# A minibinder against a DUF6406 domain-containing protein, one mutation at a time

The target is a DUF6406 domain-containing protein from Fodinicola.

Target sequence: MPSPPIPTHQDRAQDLMTYPANKLIIRHGVEHPTSAGTITGVSASREDDGTPSVVLAVKATDAAPANRDLRPGETFVIGREKWQMADLRRVDTPDWYAVLTRVR

Starting binder, the first reference: SEEEIKKEVAELIAFMYDIVYDLAEDFSEEEFIEIAYPQTVNFVEELKKEFNLSDEEAEKLFEKMLKVMKKLVLEFYRIVVEERNQ

A model of the two together, with the target as the first chain:
């Protein structure tokens, strides 16, 4: 059976792996592919002192998935990349998202 | 259905506006373009699963959405920045 001439969706996922961003937006409940694996926005809440926090499920390509509980400014690793949880917006709503920044 | 897909597209566009509105002081135009690409990839992958799209249908949707998202993110950025520079 002949191969289709039209590029598949897999080619676009590979483009993400080829052109990594220095900033990422991780939405509540969405599995986000990255060059180093996947990051999923699991939950967000406020601690007793009002400090926002997020749980990200981090699945590096060659590693077991792990949950990371992060406050603003805290860092985590996925594969060989280090990322900072720079900000968490709209925390008290179902549409919250995390802003991640690659660490130098 | 087509109506359900249009609703999902409208919701993504509204979310991207919210991102630009929230982050215009923290992100450059180029950085908003950088995040638009993975948001579009994820969106089309989720729609493909939900609506059982063929590879060809998903490809056409992706090409259209990426063009629209890049344009809209820049237009949203300009609007937000101009409002704040009053």
């Amino acid at each position: 059976m002949p191969s289709p001439p039209i590029p598949t969706h897999q080619d676009r996922a590979q483009d993400l792996m080829t052109y990594p961003a220095n900033k990422l937006i991780i939405r509540h409940g969405v599995e986000h592919p990255t060059s180093a694996g996947t990051i999923t926005g699991v939950s967000a809440s406020r601690e007793d002192d009002g400090t926002p926090s997020v749980v990200l499920a981090v699945k590096a390509t060659d590693a077991a998935p792990a949950n990371r509980d992060l406050r603003p400014g805290e860092t985590f690793v996925i594969g060989r990349e280090k990322w900072q949880m720079a900000d968490l917006r709209r925390v008290d709503t179902p549409d919250w998202y995390a802003v991640l920044t690659r660490v130098r | 259905s087509e109506e359900e897909i249009k609703k999902e597209v409208a919701e993504l566009i509204a979310f991207m506006y919210d991102i630009v509105y929230d982050l215009a002081e923290d992100f450059s135009e180029e950085e908003f373009i950088e995040i638009a690409y993975p948001q579009t990839v994820n969106f089309v992958e989720e729609l493909k699963k939900e609506f059982n799209l063929s590879d060809e249908e998903a490809e056409k949707l992706f090409e259209k959405m990426l063009k629209v998202m890049k344009k809209l993110v820049l237009e949203f950025y300009r609007i937000v920045v101009e409002e704040r520079n009053q």

Every structure and every binding effect described here was computed; none was measured.

Trial 1. Put simply, glutamate 31 to asparagine together with proline 38 to alanine, both in the binder's helix 2, is predicted to make this binder stick to the target less tightly. In the reference, Glu31 packs against the target's Lys23 and forms a salt bridge with it, while Pro38 packs on the target's Leu16. Asn31 still touches Lys23 but has no charge to pair with it, and Ala38 has no lasting contact. Losing the charge pair probably contributes, though the two mutations are not separated. The reference stays as it was.

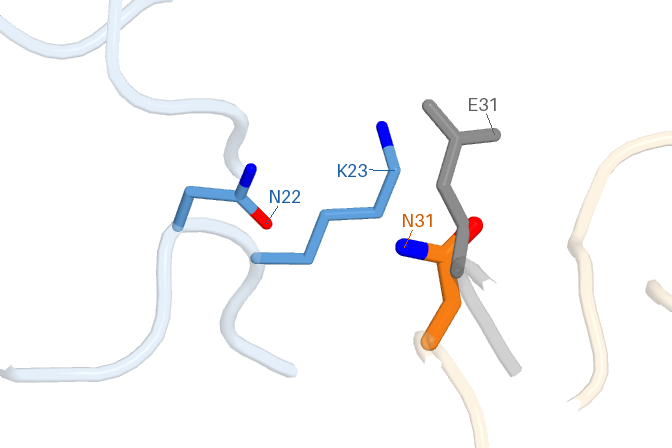
Glutamate 31 to asparagine in the binder, with the old side chain in gray, the new one in orange and the target's Asn22 and Lys23 in blue. The close-ups each come from a single predicted structure, whose polar contacts are dashed; the description keeps to bonds found in a majority of the models.

Trial 2. In comparison to the reference, the binder carrying proline 38 to histidine and glutamate 45 to leucine, both in helix 2, shows a predicted gain in affinity for the target. Pro38 packed on the target's Leu16; His38 packs on its Ala21 instead. Glu45 gave up a hydrogen bond and packing with the target's His9, and Leu45 only grazes Pro33. The whole pose moves, and some contacts made by Ile19, Phe27 and Tyr37 of the binder disappear. The contact list therefore doesn't explain the gain, nor which mutation matters. Both are carried forward in the new reference.

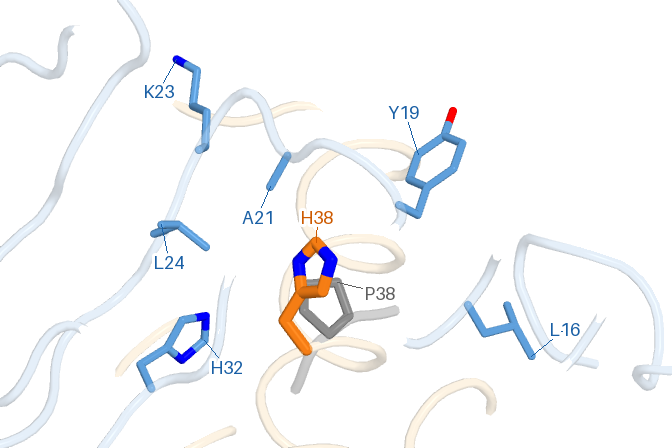
Proline 38 to histidine in the binder, near the target's Leu16, Tyr19, Ala21, Lys23, Leu24 and His32.

Trial 3. Following leucine 23 to lysine in helix 1 and phenylalanine 27 to methionine in the loop after it, this binder is expected to bind the target less tightly. Leu23 packed on the target's Arg89 and Val99. Lys23 of the binder finds a salt bridge with the target's Asp87, but sits close to Arg89, which is also positive. Met27 keeps the contact with the target's Lys23 and loses the one with Val99. The binder's Asp22 and Asp26 also lose their bonds to Arg89. Repulsion between like charges is a likely factor, but the mutations came as a pair. Neither is kept.

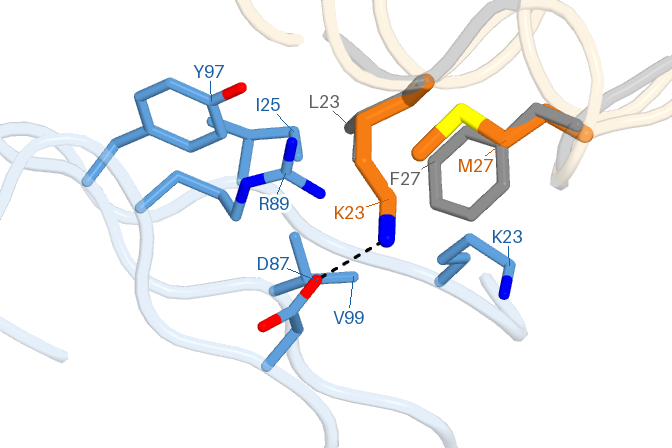
Leucine 23 to lysine and phenylalanine 27 to methionine in the binder, with the target's Lys23, Ile25, Asp87, Arg89, Tyr97 and Val99.

Trial 4. Now, when it comes to glutamate 31 to methionine in helix 2, binding to the target is predicted to get much worse. Glu31 holds the target's Lys23 through a salt bridge. The model offers no trustworthy placement for the methionine variant, so its new contacts can't be read. Methionine is uncharged, so the loss of that salt bridge is the likeliest reason, and here the mutation stands alone. The reference keeps Glu31.

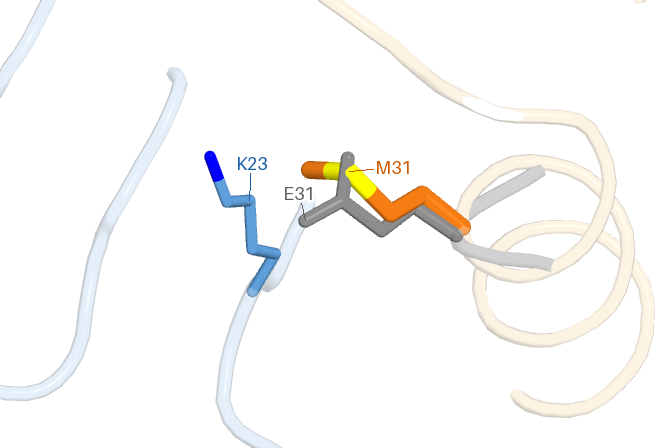
Glutamate 31 to methionine, with the variant laid onto the earlier design's pose beside the target's Lys23.

Trial 5. The combined phenylalanine 15 to tyrosine, aspartate 22 to glutamate and histidine 38 to proline substitution is predicted to reduce affinity for the target by a wide margin. The first two positions are in helix 1, the third in helix 2. Phe15 packs on the target's Ile25, Arg27 and Tyr97. Asp22 bonds to Arg89 through its backbone, forms a salt bridge with Arg90, and both packs on and hydrogen-bonds to Tyr97. His38 packs on Ala21. The variant's pose is too uncertain to show what replaces these contacts, and three mutations at once leave the cause open. The reference is unchanged.

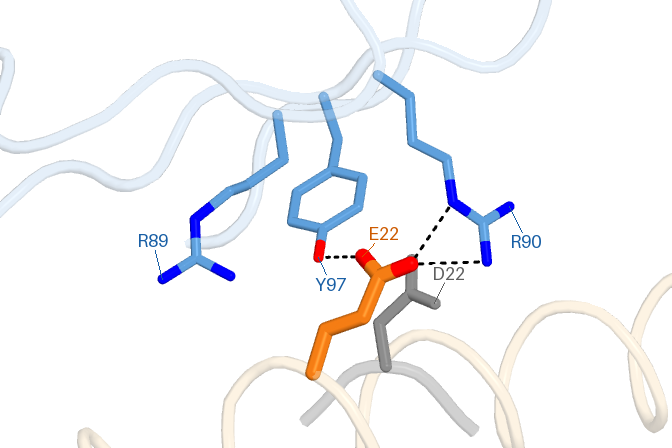
Aspartate 22 to glutamate in the binder, with the target's Arg89, Arg90 and Tyr97.

Trial 6. The glutamate 46 to aspartate variant, altered in helix 2, is set against the reference, and its predicted binding to the target is found to be indistinguishable. Glu46 makes only a glancing contact with the target's Val30, and so does Asp46. The negative charge is kept on a slightly shorter side chain, which probably explains why little changes. Val41 and Phe62 of the binder newly pack on Leu16, without a visible benefit. The mutation is not carried forward.

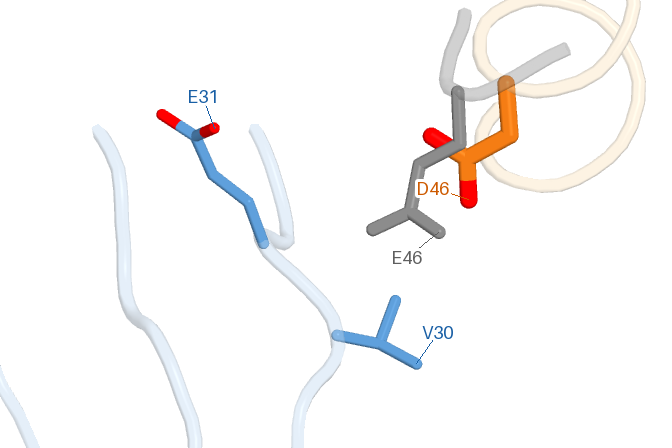
Glutamate 46 to aspartate in the binder, near the target's Val30 and Glu31.

Trial 7. Put simply, phenylalanine 15 to tyrosine (helix 1), glutamine 39 to phenylalanine (helix 2) and lysine 70 to tryptophan (helix 3) are together predicted to make this binder stick to the target far less tightly. Phe15 covers the target's Ile25, Arg27 and Tyr97, and Gln39 hydrogen-bonds to the backbone of Ile25. Lys70 has no steady contact to lose. Phenylalanine can't replace glutamine's side-chain hydrogen bond, which may be part of the cost, but no reliable pose is available to check. The reference stands.

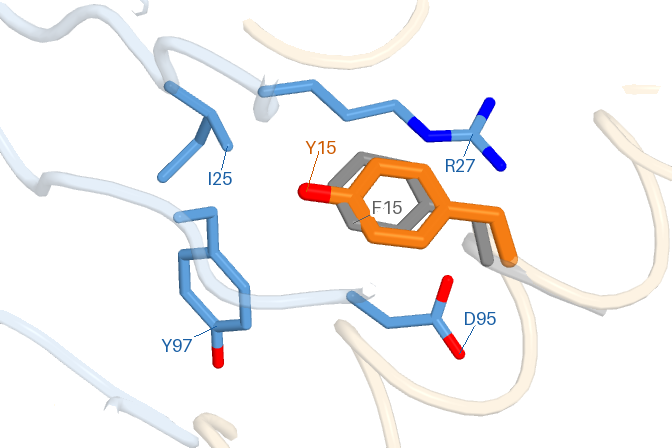
Phenylalanine 15 to tyrosine, with the variant laid onto the earlier design's pose near the target's Ile25, Arg27, Asp95 and Tyr97.

Trial 8. In comparison to the reference, the binder carrying histidine 38 to proline in helix 2 shows no predicted change in affinity for the target. This restores the starting residue at that position, now beside Leu45. His38 packs on the target's Ala21, and Pro38 packs on Leu24. Elsewhere, Ile35 of the binder gains packing on Lys23, and Glu59 gains packing and a salt bridge with Arg12. One modest contact seems to stand in for another. The reference keeps His38.

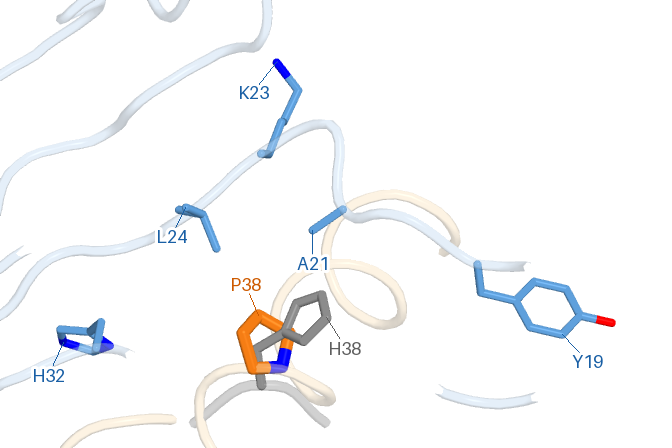
Histidine 38 to proline in the binder, with the target's Tyr19, Ala21, Lys23, Leu24 and His32.

Trial 9. Following isoleucine 19 to glutamine in helix 1 and lysine 70 to phenylalanine in helix 3, this binder is predicted to bind the target much less tightly. Ile19 packs on the target's Ile25, whereas Lys70 has no steady contact. The variant has no dependable pose. Glutamine is polar and would suit a neighbor like Ile25 poorly, a plausible reason for the drop, although the change at 70 can't be ruled out. Neither mutation is kept.

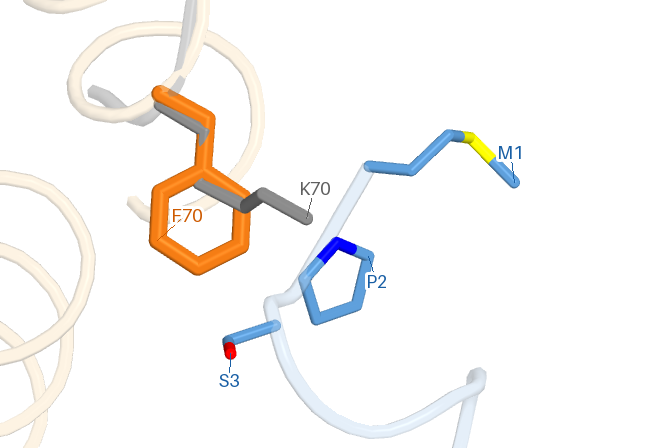
Lysine 70 to phenylalanine, with the variant laid onto the earlier design's pose near the target's Met1, Pro2 and Ser3.

Trial 10. Now, when it comes to phenylalanine 15 to tyrosine, leucine 45 to valine and lysine 70 to serine, in helices 1, 2 and 3, binding to the target is predicted to get much worse. Tyr15 still packs on the target's Arg27 and Tyr97 but loses Ile25, and the binder's Asp22 no longer packs on Tyr97. Position 45 grazes Pro33 before and after, and position 70 stays out of contact. The visible losses lie around position 15, where tyrosine's added polar group may fit poorly against Ile25. The reference is unchanged.

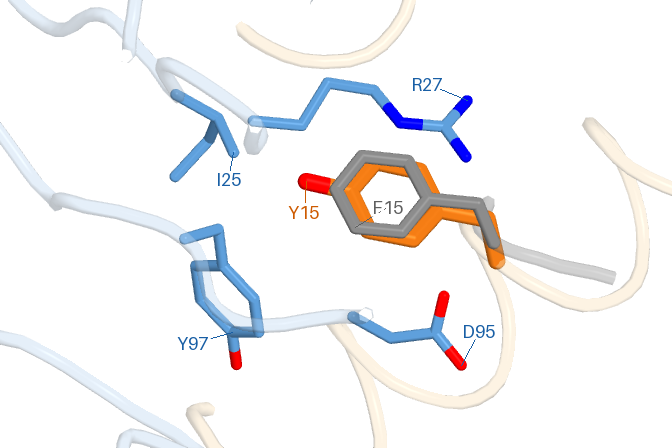
Phenylalanine 15 to tyrosine in the binder, with the target's Ile25, Arg27, Asp95 and Tyr97.

Trial 11. The paired isoleucine 19 to phenylalanine (helix 1) and lysine 70 to isoleucine (helix 3) substitution is predicted to reduce affinity for the target sharply. Phe19 keeps Ile25 of the target and adds Tyr97, and the binder's Ile35 gains Lys23, while Glu34 loses its packing on Ala21. Position 70 touches nothing steadily either way. By contacts alone, this looks like a fair exchange, so they don't explain the fall; phenylalanine's extra bulk may be a problem. The reference keeps Ile19 and Lys70.

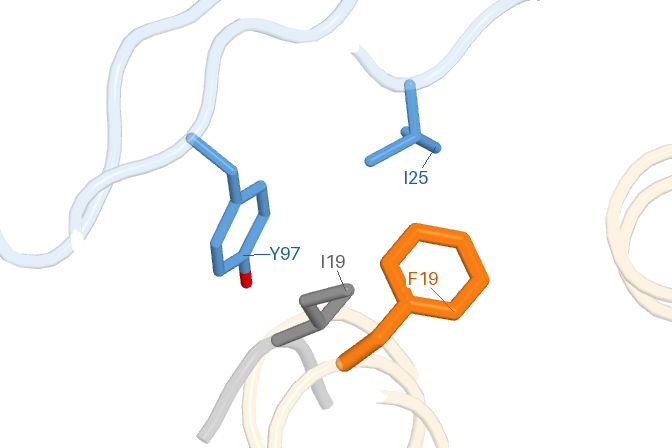
Isoleucine 19 to phenylalanine in the binder, against the target's Ile25 and Tyr97.

Trial 12. The lysine 70 to alanine variant, altered in helix 3, is set against the reference, and its predicted binding to the target is found to be indistinguishable. Neither side chain makes a steady contact with the target, which fits the result, even though the modelled pose shifts. Removing this positive charge appears to cost nothing here. The mutation is not carried forward.

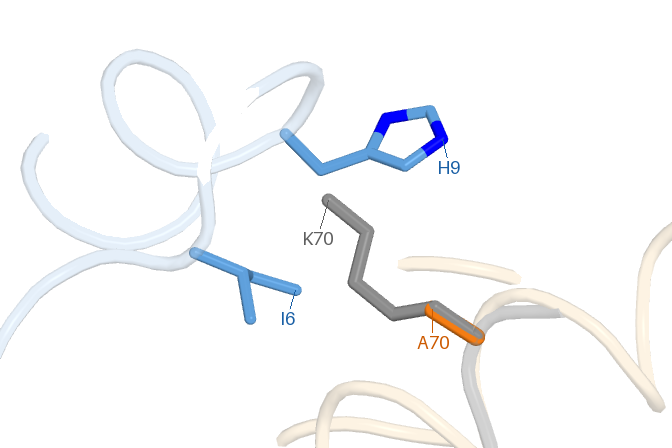
Lysine 70 to alanine, with the old binder laid onto the new pose near the target's Ile6 and His9.

Trial 13. Put simply, glutamate 11 to isoleucine in helix 1 and phenylalanine 27 to arginine in the following loop are together predicted to make this binder stick to the target far less tightly. Glu11 has no steady contact, but Phe27 packs on the target's Lys23 and Val99. The variant's pose can't be relied on. Arginine would bring a positive charge toward Lys23, itself positive, which is a likely source of trouble, though the pair is not separated. The reference keeps both original residues.

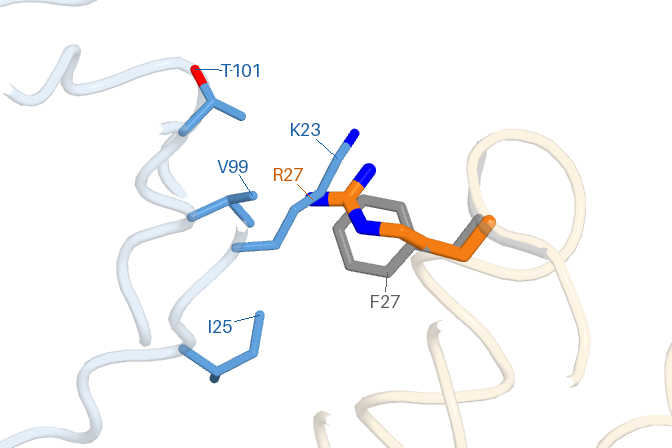
Phenylalanine 27 to arginine, with the variant laid onto the earlier design's pose near the target's Lys23, Ile25, Val99 and Thr101.

Trial 14. In comparison to the reference, the binder carrying aspartate 26 to asparagine (helix 1) and isoleucine 35 to glutamate (helix 2) shows a predicted loss of affinity for the target. Asp26 forms a salt bridge with the target's Arg89; Asn26 manages only a hydrogen bond. Glu35 still packs on Ile25 and adds a hydrogen bond to its backbone. Ile19, Leu23 and Phe27 of the binder gain packing, while Glu34 loses a hydrogen bond to the backbone of Asn22. The weakened charge pair at Arg89 may outweigh the gains. Neither mutation is kept.

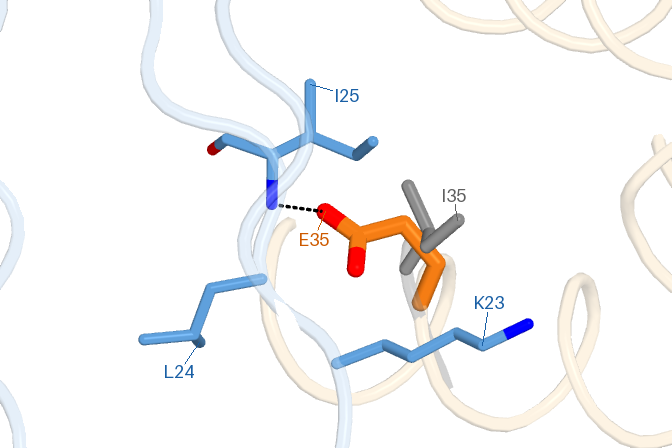
Isoleucine 35 to glutamate in the binder, with the target's Lys23, Leu24 and Ile25.

Trial 15. Following isoleucine 33 to valine in helix 2, this binder is predicted to bind the target as tightly as the reference. Neither residue has a steady contact with the target, and the two are similar in shape and greasiness, which probably accounts for the small effect. Val41 of the binder gains packing on Leu16, with no evident payoff. The reference keeps Ile33.

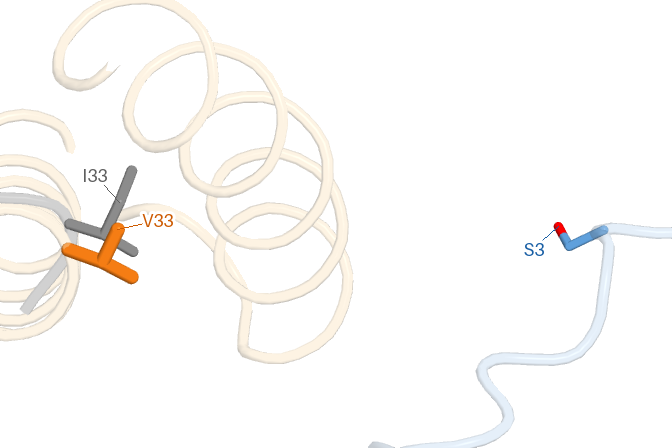
Isoleucine 33 to valine in the binder, near the target's Ser3.

Trial 16. Now, when it comes to asparagine 42 to alanine in helix 2, binding to the target is predicted to get much better. Asn42 packs on the target's Pro33; Ala42 packs on the neighboring His32, and the binder's Ile19 regains packing on Tyr97. A small, nonpolar side chain may simply suit this spot better than a polar one, but the modest change in contacts doesn't account for so large a gain. Because the mutation is alone, the effect belongs to it. Ala42 joins His38 and Leu45 in the new reference.

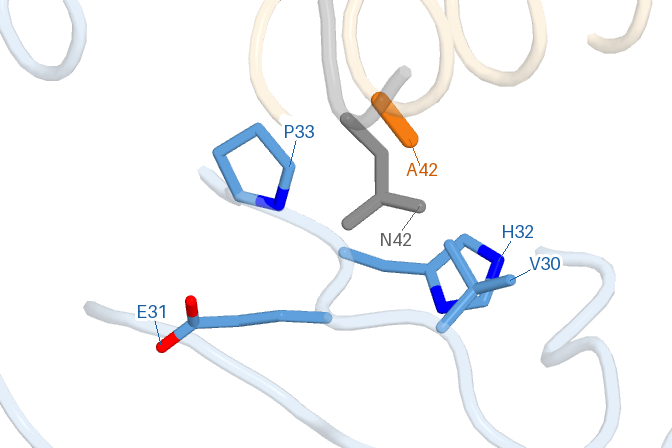
Asparagine 42 to alanine in the binder, with the target's Val30, Glu31, His32 and Pro33.

Trial 17. The glutamine 39 to lysine substitution in helix 2 is predicted to reduce affinity for the target. Lys39 keeps the hydrogen bond to the backbone of the target's Ile25 and adds packing on His32. The binder's Glu34 and His38 also gain hydrogen bonds, to the backbones of Lys23 and Tyr19, while Ile19 loses Tyr97. The contacts mostly improve, so they don't explain the result; the added positive charge may be unwelcome on a surface that already carries Lys23 and Arg27. Gln39 stays in the reference.

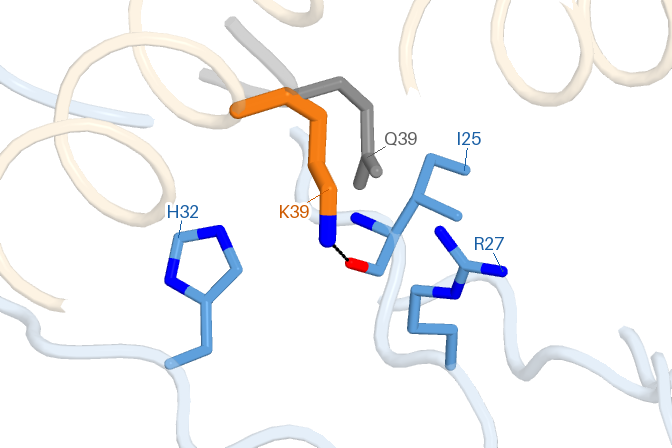
Glutamine 39 to lysine in the binder, with the target's Ile25, Arg27 and His32.

Trial 18. The variant with phenylalanine 15 to histidine in helix 1 and glutamate 30 to histidine in helix 2 is set against the reference, and its predicted binding to the target is found to be far inferior. Phe15 packs on the target's Ile25, Arg27 and Tyr97, and Glu30 packs on Met1. No believable pose emerges for the variant. Histidine is smaller and more polar than phenylalanine, so it probably covers that patch less well, but the share owed to position 30 is unknown. The reference is unchanged.

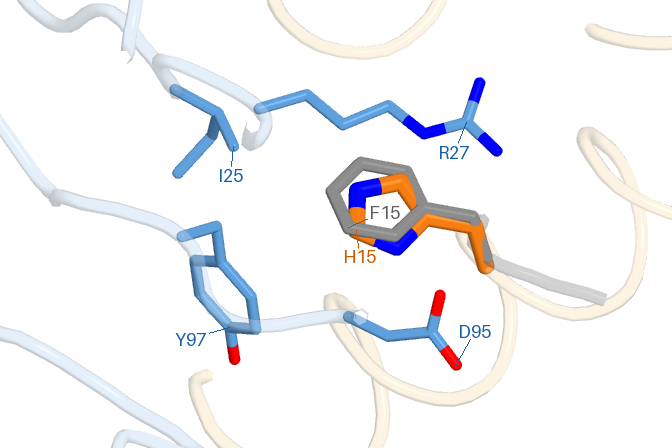
Phenylalanine 15 to histidine, with the variant laid onto the earlier design's pose near the target's Ile25, Arg27, Asp95 and Tyr97.

Trial 19. Put simply, lysine 6 to leucine and isoleucine 19 to valine in helix 1, with glutamate 34 to serine in helix 2, are together predicted to make this binder stick to the target more tightly. Leu6, like Lys6, has no steady contact. Val19 keeps the packing on the target's Ile25 and Tyr97. Glu34 packed on Ala21, whereas Ser34 hydrogen-bonds to the backbone of Pro20. Three more hydrogen bonds appear: His38 to the backbone of Tyr19, Gln39 to His32, and Lys70 to Tyr19. The added polar contacts may help, but no single mutation can claim the gain. All three are carried forward.

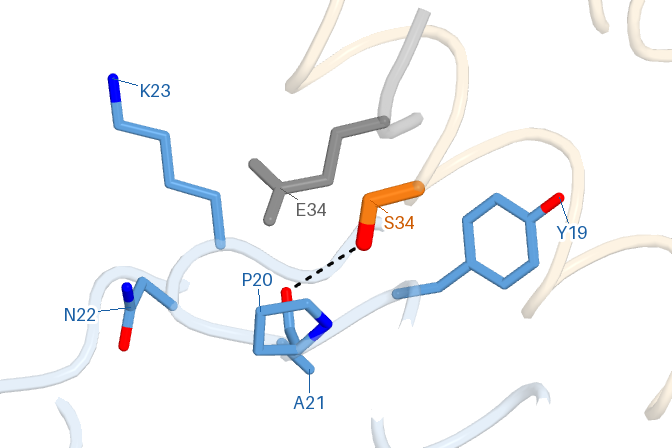
Glutamate 34 to serine in the binder, with the target's Tyr19, Pro20, Ala21, Asn22 and Lys23.

This last reference is the overall best, predicted to bind far better than the start. It carries Leu6, Val19, Ser34, His38, Ala42 and Leu45.

Final binder: SEEEILKEVAELIAFMYDVVYDLAEDFSEEEFISIAYHQTVAFVLELKKEFNLSDEEAEKLFEKMLKVMKKLVLEFYRIVVEERNQ

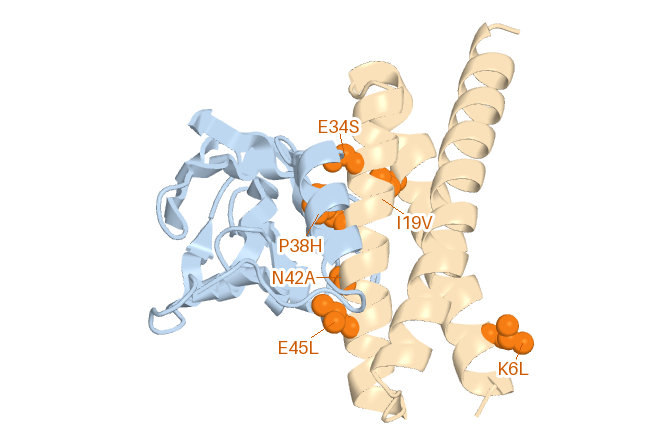
The whole final complex, with the target in pale blue, the binder in pale orange and the side chains that differ from the start as orange spheres.

What does this target want from a binder? The predictions favor a greasy center with charges placed around it. At position 15 they favor phenylalanine, over the target's Ile25, Arg27 and Tyr97; every set of mutations that replaced it fell far behind, though it was never changed alone. Position 19 seems to want a mid-sized greasy residue: valine sits in the best design, while glutamine and phenylalanine appeared only in poor pairs. Leu23 and Phe27 likewise look worth keeping beside Val99.

Acids suit the target's positive residues. Glu31, facing Lys23, has the clearest support, since methionine alone was predicted to be very costly. Asp22 and Asp26, facing Arg90 and Arg89, look valuable too, but were changed only in combination. Asp18 also pairs with Arg90 and was never tested.

In helix 2, the predictions favor a small alanine at 42, the best-isolated gain, and glutamine at 39, where lysine alone did worse. Position 38 accepts histidine or proline about equally. Ser34 and Leu45 arrived in improved combinations, so their own worth is uncertain. Positions 33 and 46 tolerate close relatives, and 70 tolerates alanine.

What to avoid, on these predictions, is added positive charge near Lys23 or Arg89, loss of the acid at 31, and polar replacements in the patch around Ile25 and Tyr97. A longer contact list is no guarantee: some variants gained contacts and were still predicted to bind worse.